Student: Which surface does this binder cover? The target is an RCK N-terminal domain-containing protein from Spirochaetota: MKQFVIIGLGYFGRNVLDELLELGADVLVVDRNREIIDQYKDRRVNAFVIDTLNEVNLRHILPTTVDGVVIDMGEKVETSILTTSYCRKLGIPQIIVKAETREHAEILELVGATRIVFPNREAAKRITPLLVSSVLLNYLPVSGKLIIAEVAVPERFFGHSLLDVNLRKKYGLNLISVKNGDAEEYGLFSPQYEFRPGDVALISGTDELLETFCAVDSKDRSRRANTNLGNLGKLFGLGKT

The starting design is a 72-residue minibinder: SKLVEFILAFMIIWPAESDDDEDFEELEELIKEIFSALSKSDWGFLGFSEEELDEALAEAKEQYEKYKEENQ

Co-folded model of the target and the binder:
């Protein structure tokens, strides 16, 4: 069974802890706040209150083998950097650190972080396309530039069949499935299926083709997304690693 | 199964919506990529393994060839 450590129980650290516990992982947690640590004492978690972090204290608390560590020290940038360095010196192979700024992240990389996250920035990038598009209901980046999207079927498709609309030829998009209203599951359809009001389509395509589709089918030009803010991949985050 | 049905539906509409329907190797790779991502999502699709996806793709491909013969 793999051994994981969480240093700092900010909101990101707590969410990671909760996900690890649902997977049944063996987790050790460290935080300076006794009240937070006390919330986890009866959860099959080795929890330690440490006011001062240094290499010696970490070596005494940590197991001999640690498969990964998550560091979420909040606004304590200097402590985050030092803790990252200590974990690297201890030989921990995966060191995931929450960064506060780009400059903080650059230093974290230099001292041994293997993955740096900006949870709030990442959440903002995930939700912004949904906010600005009137037809995009949800999306899932798959790989490279490929996106799977849920879109409200535009009014101009109503009464037309899949063959008439010809998503692949006209838009370069692939129809995966369709559902109507509040149906929980997507169902089968024939090429002669005619789109109806309330239909939701599950489609795939590149970020550029989806942006174009959403912009063309917008009925309210004042609500049309800024789809020309450079490349849509930047908006969806696909051009960034 | 629902997975086979979804893949089959995707295969059926592919040629009807495209001028270039002669090479299904790209389609199979796309299908695997799409449905693998969907199996990891919370979009109302049932979870399935990579092995289950491979089996469903093989079954759907057989059913698709039968569909083509019956509609030719």
């Amino acid at each position: 069974m793999k051994q994981f450590v969480i240093i700092g129980l900010g909101y990101f650290g707590r969410n990671v802890l909760d996900e690890l516990l649902e997977l049944g992982a063996d987790v050790l947690v460290v935080d300076r706040n006794r009240e937070i640590i006390d919330q986890y004492k009866d959860r099959r978690v080795n929890a330690f209150v440490i006011d001062t972090l240094n290499e010696v204290n970490l070596r005494h608390i940590l197991p001999t083998t640690v498969d990964g560590v998550v560091i979420d020290m909040g606004e304590k940038v200097e402590t985050s950097i030092l803790t990252t360095s200590y974990c690297r010196k201890l030989g921990i192979p995966q060191i995931i650190v929450k960064a506060e700024t780009r400059e903080h992240a650059e230093i974290l990389e230099l001292v041994g972080a293997t993955r740096i996250v900006f949870p709030n920035r990442e959440a903002a990038k995930r939700i912004t396309p949904l906010l600005v598009s009137s037809v995009l209901l949800n999306y899932l980046p798959v790989s490279g530039k490929l996106i799977i999207a849920e879109v409200a079927v535009p009014e101009r498709f109503f009464g037309h069949s899949l063959l008439d609309v010809n998503l692949r030829k006209k838009y370069g998009l692939n129809l995966i499935s369709v559902k109507n209203g509040d149906a929980e599951e997507y169902g089968l359809f024939s090429p002669q299926y005619e789109f109806r009001p309330g239909d939701v389509a599950l489609i795939s395509g590149t970020d550029e083709l989806l942006e174009t589709f959403c912009a063309v089918d917008s009925k309210d030009r004042s609500r049309r997304a800024n789809t020309n803010l450079g490349n849509l991949g930047k908006l969806f985050g696909l051009g960034k690693t | 199964s629902k997975l086979v049905e979804f893949i089959l539906a995707f295969m059926i509409i592919w040629p009807a919506e495209s001028d270039d329907d002669e090479d299904f190797e790209e389609l199979e790779e796309l299908i695997k990529e799409i449905f693998s991502a969907l199996s990891k999502s919370d979009w109302g699709f049932l979870g399935f393994s990579e092995e289950e996806l491979d089996e469903a793709l093989a079954e759907a491909k057989e059913q698709y060839e039968k569909y083509k013969e019956e509609n030719q």

Tutor: Two binder helices and a loop cover target strands bearing Ile148, Ile176 and Leu202, along with neighbouring helix and loop residues. Every residue numbered above 100 here is the target's. All the structures and binding outcomes are computed rather than measured.

Student: With that design as the baseline, say we make K2R/L38Y. Gain, loss or no real change?

Tutor: A large predicted loss, with no reliable pose. Binder Lys2 has no steady contact, whereas Leu38 rests against the target's Ile148 and Leu202. Tyrosine may be too bulky there, though the substitutions aren't tested separately.

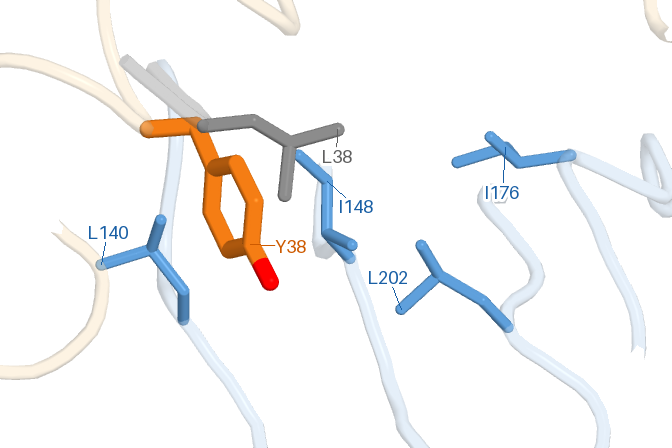
L38Y beside target Leu140, Ile148, Ile176 and Leu202, with the old side chain gray, the new one orange and the target blue. In every panel, a dashed line is a polar contact in that particular model; the text follows the consensus of the predictions, so the two can differ.

Student: I only have budget for variants that improve binding. Does E5L/E17D/F35L qualify?

Tutor: It doesn't; predicted binding goes down. In the baseline, Glu5 touches target Leu188, Glu17 grazes Lys169 and Phe35 leans on Ile176. Shortening the last two might cost reach, but the variant's placement is too uncertain to tell.

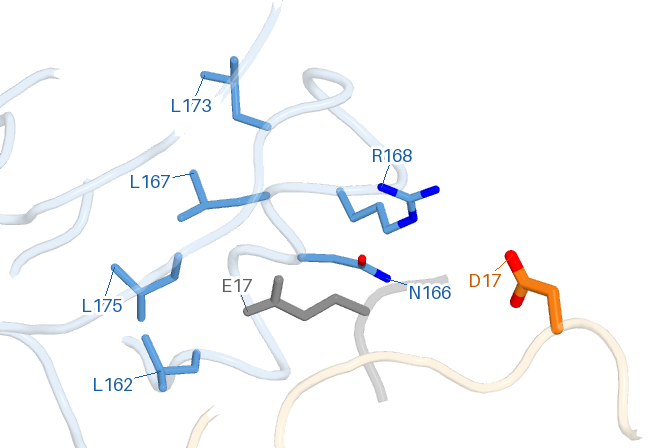
E17D near target Asn166, Leu167 and Arg168, with the variant laid onto the earlier design's pose.

Student: Could F10L/I34M cost the binder some grip?

Tutor: Yes, the modelled grip loosens, and no clear pose emerges. Binder Phe10 covers target Asn174, Leu175 and Ile176, while Ile34 meets Ile148, Ile176 and Ser204. Both replacements are hydrophobic, so shape probably matters at one or both positions.

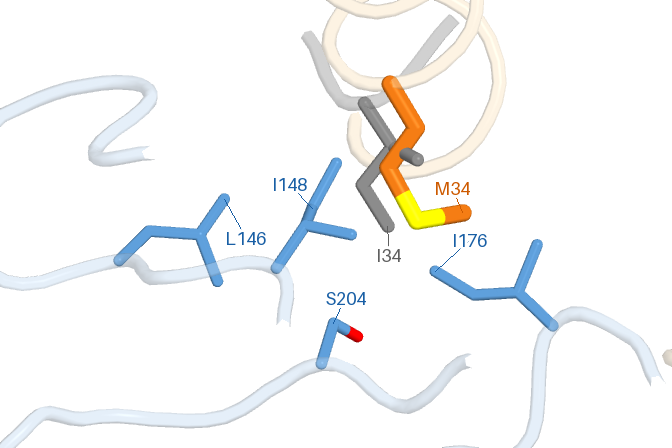
I34M among target Leu146, Ile148, Ile176 and Ser204.

Student: Would you expect F6K/E28M/W43R to destabilise the complex?

Tutor: Yes, it is likely destabilised, and the docking becomes uncertain. Binder Phe6 lies against target Gly187, and Glu28 has no regular partner. Trp43 spreads over a patch including Leu140, Ile148 and Leu202, which may tolerate arginine's charge poorly.

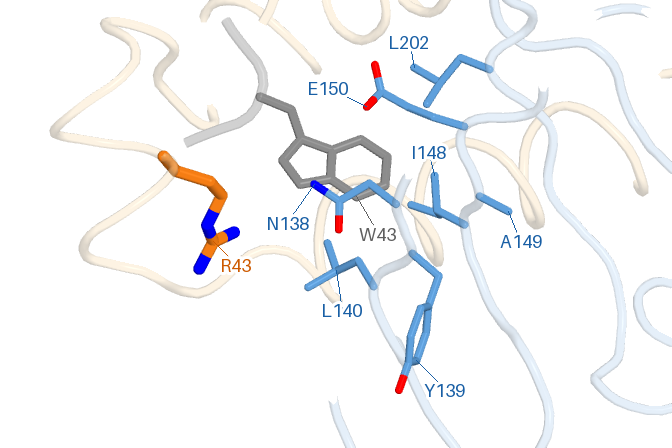
W43R near target Leu140, Ile148, Glu150 and Leu202, with the variant superposed on the earlier design's pose.

Student: And F10E/E17V/L38A: gain, loss or neither?

Tutor: A large predicted loss, without a dependable pose. Besides changing Glu17, it puts a charge where Phe10 meets target Leu175 and Ile176, and trims the side chain that reaches Ile148 and Leu202. Either could undermine the hydrophobic packing.

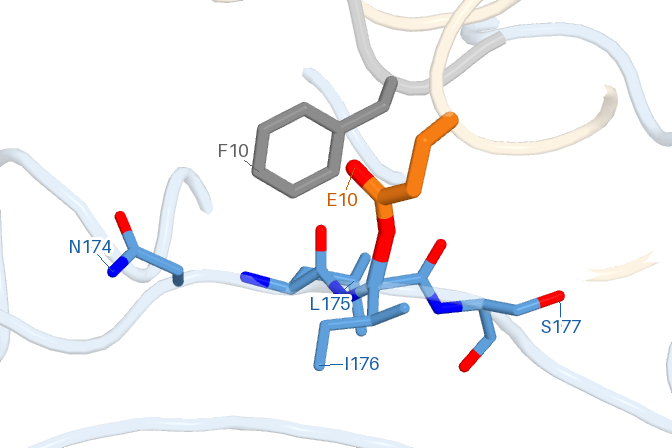
F10E beside target Asn174, Leu175, Ile176 and Ser177.

Student: Does I13Y/A16Q/W43G earn a place in my budget?

Tutor: No, predicted binding falls sharply, and the binder finds no convincing position. Its Ile13 normally sits against target Leu175, Phe189 and Pro191, while Ala16 has no steady contact. Tyrosine may crowd that site, and glycine leaves no side chain to cover Trp43's patch.

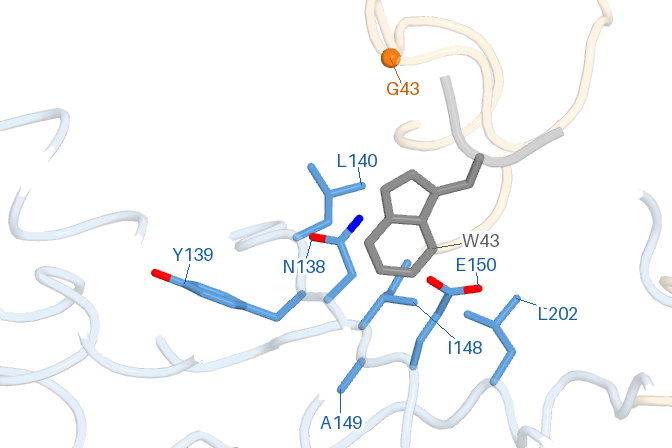
W43G near target Leu140, Ile148 and Leu202, with the variant overlaid on the earlier design's pose.

Student: Might F6I/W14F/E17R weaken the hold?

Tutor: Yes, the predicted hold weakens, leaving the pose unresolved. Binder Phe6 borders target Gly187, Trp14 lies against Arg168, and Glu17 skims Lys169. An arginine near those two positive residues could be repelled, though the other substitutions may contribute.

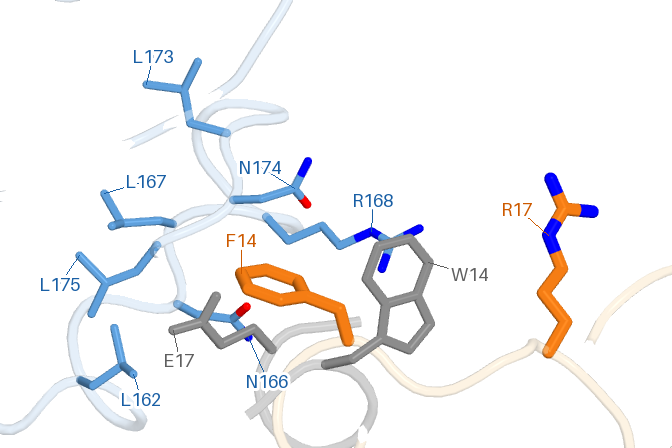
W14F and E17R near target Asn166, Leu167, Arg168 and Asn174.

Student: Would E17T/L30H/F35V make the complex less stable?

Tutor: Yes, that is the prediction, with no trustworthy arrangement to inspect. Along with replacing Glu17, it makes the binder more polar where Leu30 meets target Leu146 and smaller where Phe35 meets Ile176. Poorer hydrophobic coverage is one possible cause.

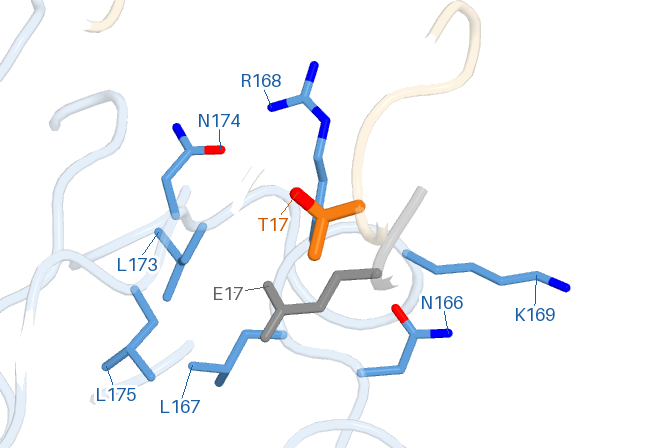
E17T near target Asn166, Arg168 and Lys169, with the variant placed on the earlier design's pose.

Student: Suppose we introduce F6G/A16M. Which way does binding go?

Tutor: No real change is predicted, so the baseline stays. Binder position 6 loses its contact with target Gly187, while Met16 reaches Leu163 and Pro191, and Trp14's backbone gains a hydrogen bond to Arg168. The gains may offset the loss, or Phe6 may contribute little.

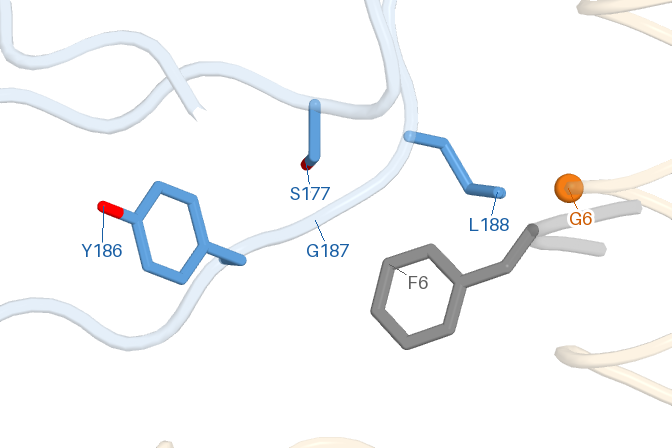
F6G beside target Ser177, Tyr186, Gly187 and Leu188.

Student: Is P15N/G44S worth paying for?

Tutor: It is; predicted binding rises greatly, and this becomes the baseline. The contacts don't explain why. Neither new residue steadily touches the target, Gly44's faint contact with target Glu185 disappears, and Ile13, Glu33 and Leu38 each lose a partner. Removing proline from the first helix might help the binder's own shape, but the serine could matter too.

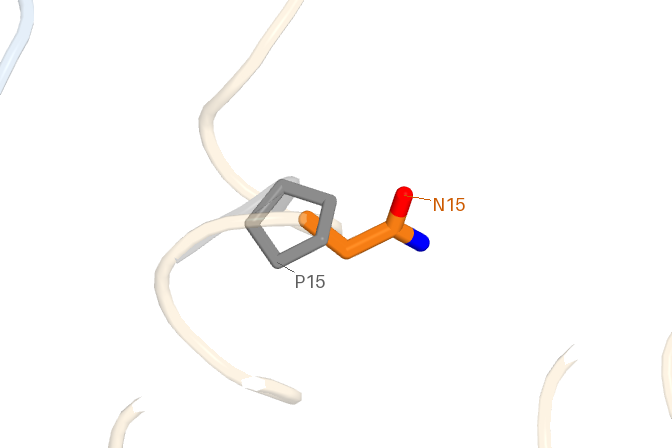
P15N, with no target residue close enough to be drawn.

Student: Could F10Y/I34S loosen the new baseline's grip?

Tutor: Yes, considerably, in the model. Binder Tyr10 hydrogen-bonds to target Leu175's backbone in place of phenylalanine's broader packing. Ser34 only brushes Ile148, Ile176 and Ser204, where isoleucine fits closely. The new bond apparently cannot repay the lost nonpolar contact.

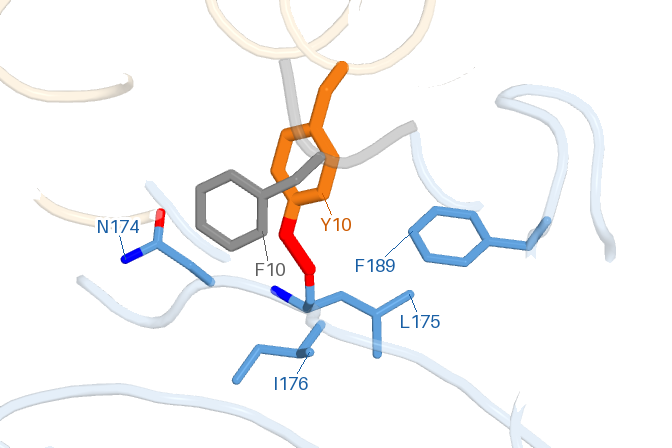
F10Y beside target Asn174, Leu175, Ile176 and Phe189.

Student: Do you expect E5V/I13K/A37F to destabilise the complex?

Tutor: Yes, it is likely much less stable, and no firm pose appears. Binder Glu5 contacts target Leu188, Ile13 contacts Phe189 and Pro191, and Ala37 sits against Val142. Lysine brings charge to a nonpolar site, and phenylalanine may not fit where alanine does.

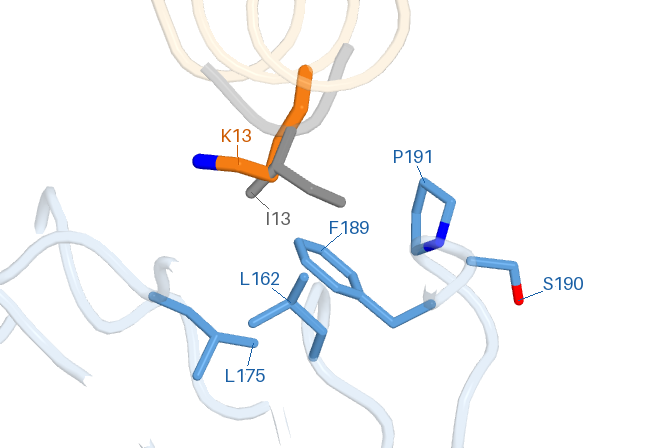
I13K near target Leu162, Leu175, Phe189 and Pro191.

Student: Say we engineer in I13M/W14Y/W43I. Gain, loss or no change?

Tutor: A predicted gain, and all three carry forward. Flexible Met13 keeps target Phe189 and Pro191 and adds Leu162 and Leu163. Tyr14 still lies against Arg168, now hydrogen-bonding to it and touching Asn174. Ile43 retains only Leu202 from tryptophan's wide patch, so a large ring there seems dispensable, although no substitution can be credited alone.

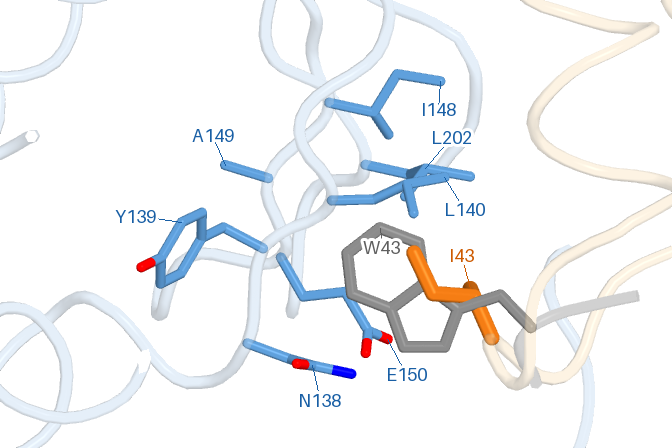
W43I near target Leu140, Ile148, Glu150 and Leu202.

Student: Would A16L/E33Q/L46P qualify for my budget?

Tutor: It would; computed binding goes up, making this the baseline. Binder Leu16 nestles against target Leu163, which alanine only grazes, and Pro191. Gln33 keeps Leu146 but gives up Val142 and a hydrogen bond to Ser143. Pro46 meets Glu185, where leucine has no stable contact. Ile43 also gains Tyr186, and Ser44 forms a backbone-to-backbone hydrogen bond with it, so a better seated loop may contribute.

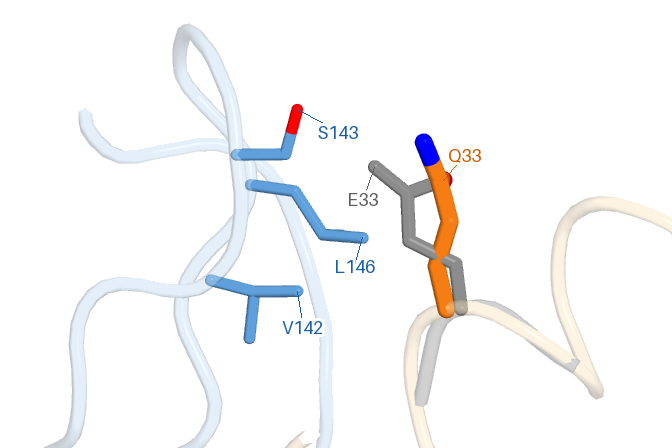
E33Q beside target Val142, Ser143 and Leu146.

Student: Could L16V/E17D/D42L cost some grip?

Tutor: Yes, the predicted grip loosens greatly. Binder Val16 loses target Leu163 and Pro191. In this baseline, Glu17 lies against Asn166 and Arg168 and hydrogen-bonds to Leu167's backbone, and aspartate keeps none of that. Leu42 also drops a faint contact with Asn138. The shorter side chains at 16 and 17 probably lack the reach.

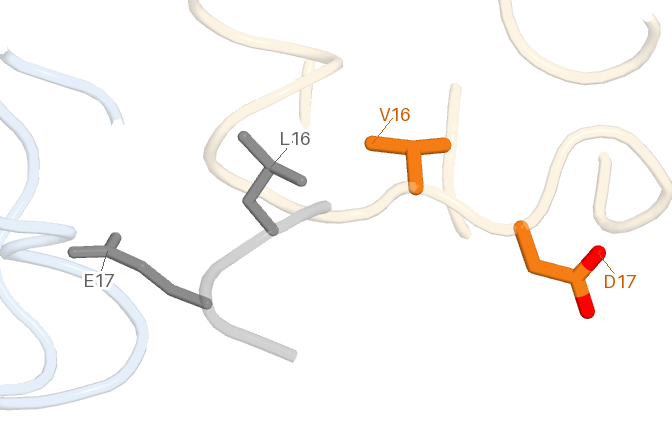
E17D and L16V, with the old binder laid onto the new pose and no target residue near enough to draw.

Student: Would A9I/E17T/I43H destabilise the complex?

Tutor: Yes, substantially, according to the prediction. Binder Ile9 adds target Leu188 to alanine's contact with Phe189, but Thr17 holds only Arg168. His43 loses isoleucine's contacts with Leu140, Glu150, Tyr186 and Leu202, and Pro46 leaves Glu185. The more polar histidine may unseat the loop.

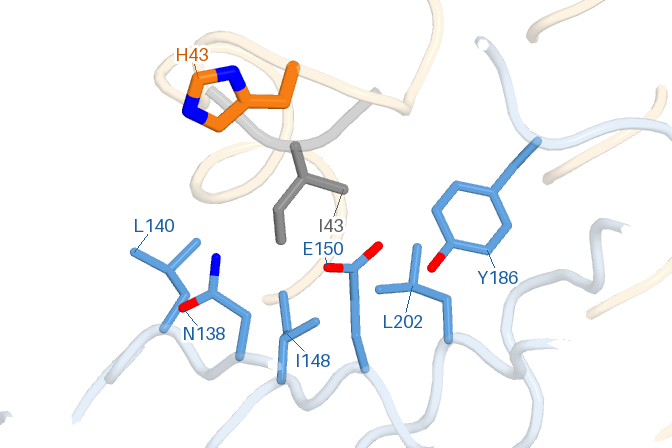
I43H near target Leu140, Glu150, Tyr186 and Leu202.

Student: Which design comes out best overall?

Tutor: The one carrying I13M/W14Y/P15N/A16L/E33Q/W43I/G44S/L46P. It has a confidently modelled interface and is predicted to bind far better than the start: SKLVEFILAFMIMYNLESDDDEDFEELEELIKQIFSALSKSDISFPGFSEEELDEALAEAKEQYEKYKEENQ

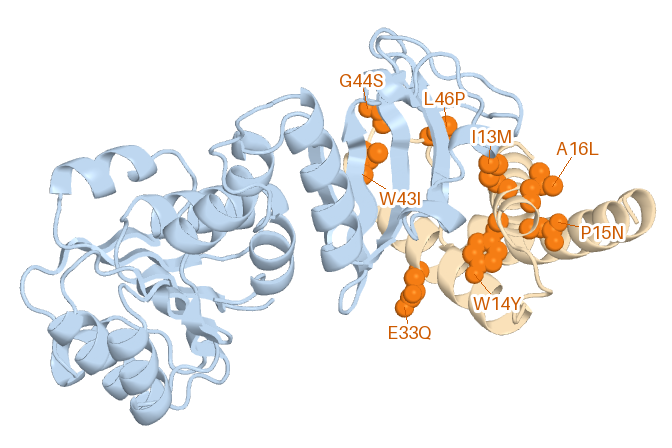
The final complex, with the target pale blue, the binder pale orange and side chains that differ from the start as orange spheres.

Student: So what does this target want from a binder?

Tutor: The predictions favor well-fitted hydrophobic side chains. On the binder, that means Phe10 against target Leu175 and Ile176, Ile34 and Leu38 around Ile148, and Ile43 over Leu140, Tyr186 and Leu202. Positions 13 and 16 suit methionine and leucine, which are long enough to reach Leu163 and Pro191.

At the polar edge, they favor Tyr14 and Glu17 beside target Arg168, with Asp19 forming a salt bridge to Lys169. They also favor keeping Asn15 and Ser44, which arrive together with the largest predicted gain, for unclear reasons.

They disfavor charged or more polar residues at 10, 13, 34 and 43, resizing Leu38, and shortening Leu16 or Glu17. Because substitutions always come in groups, each of these preferences remains an inference.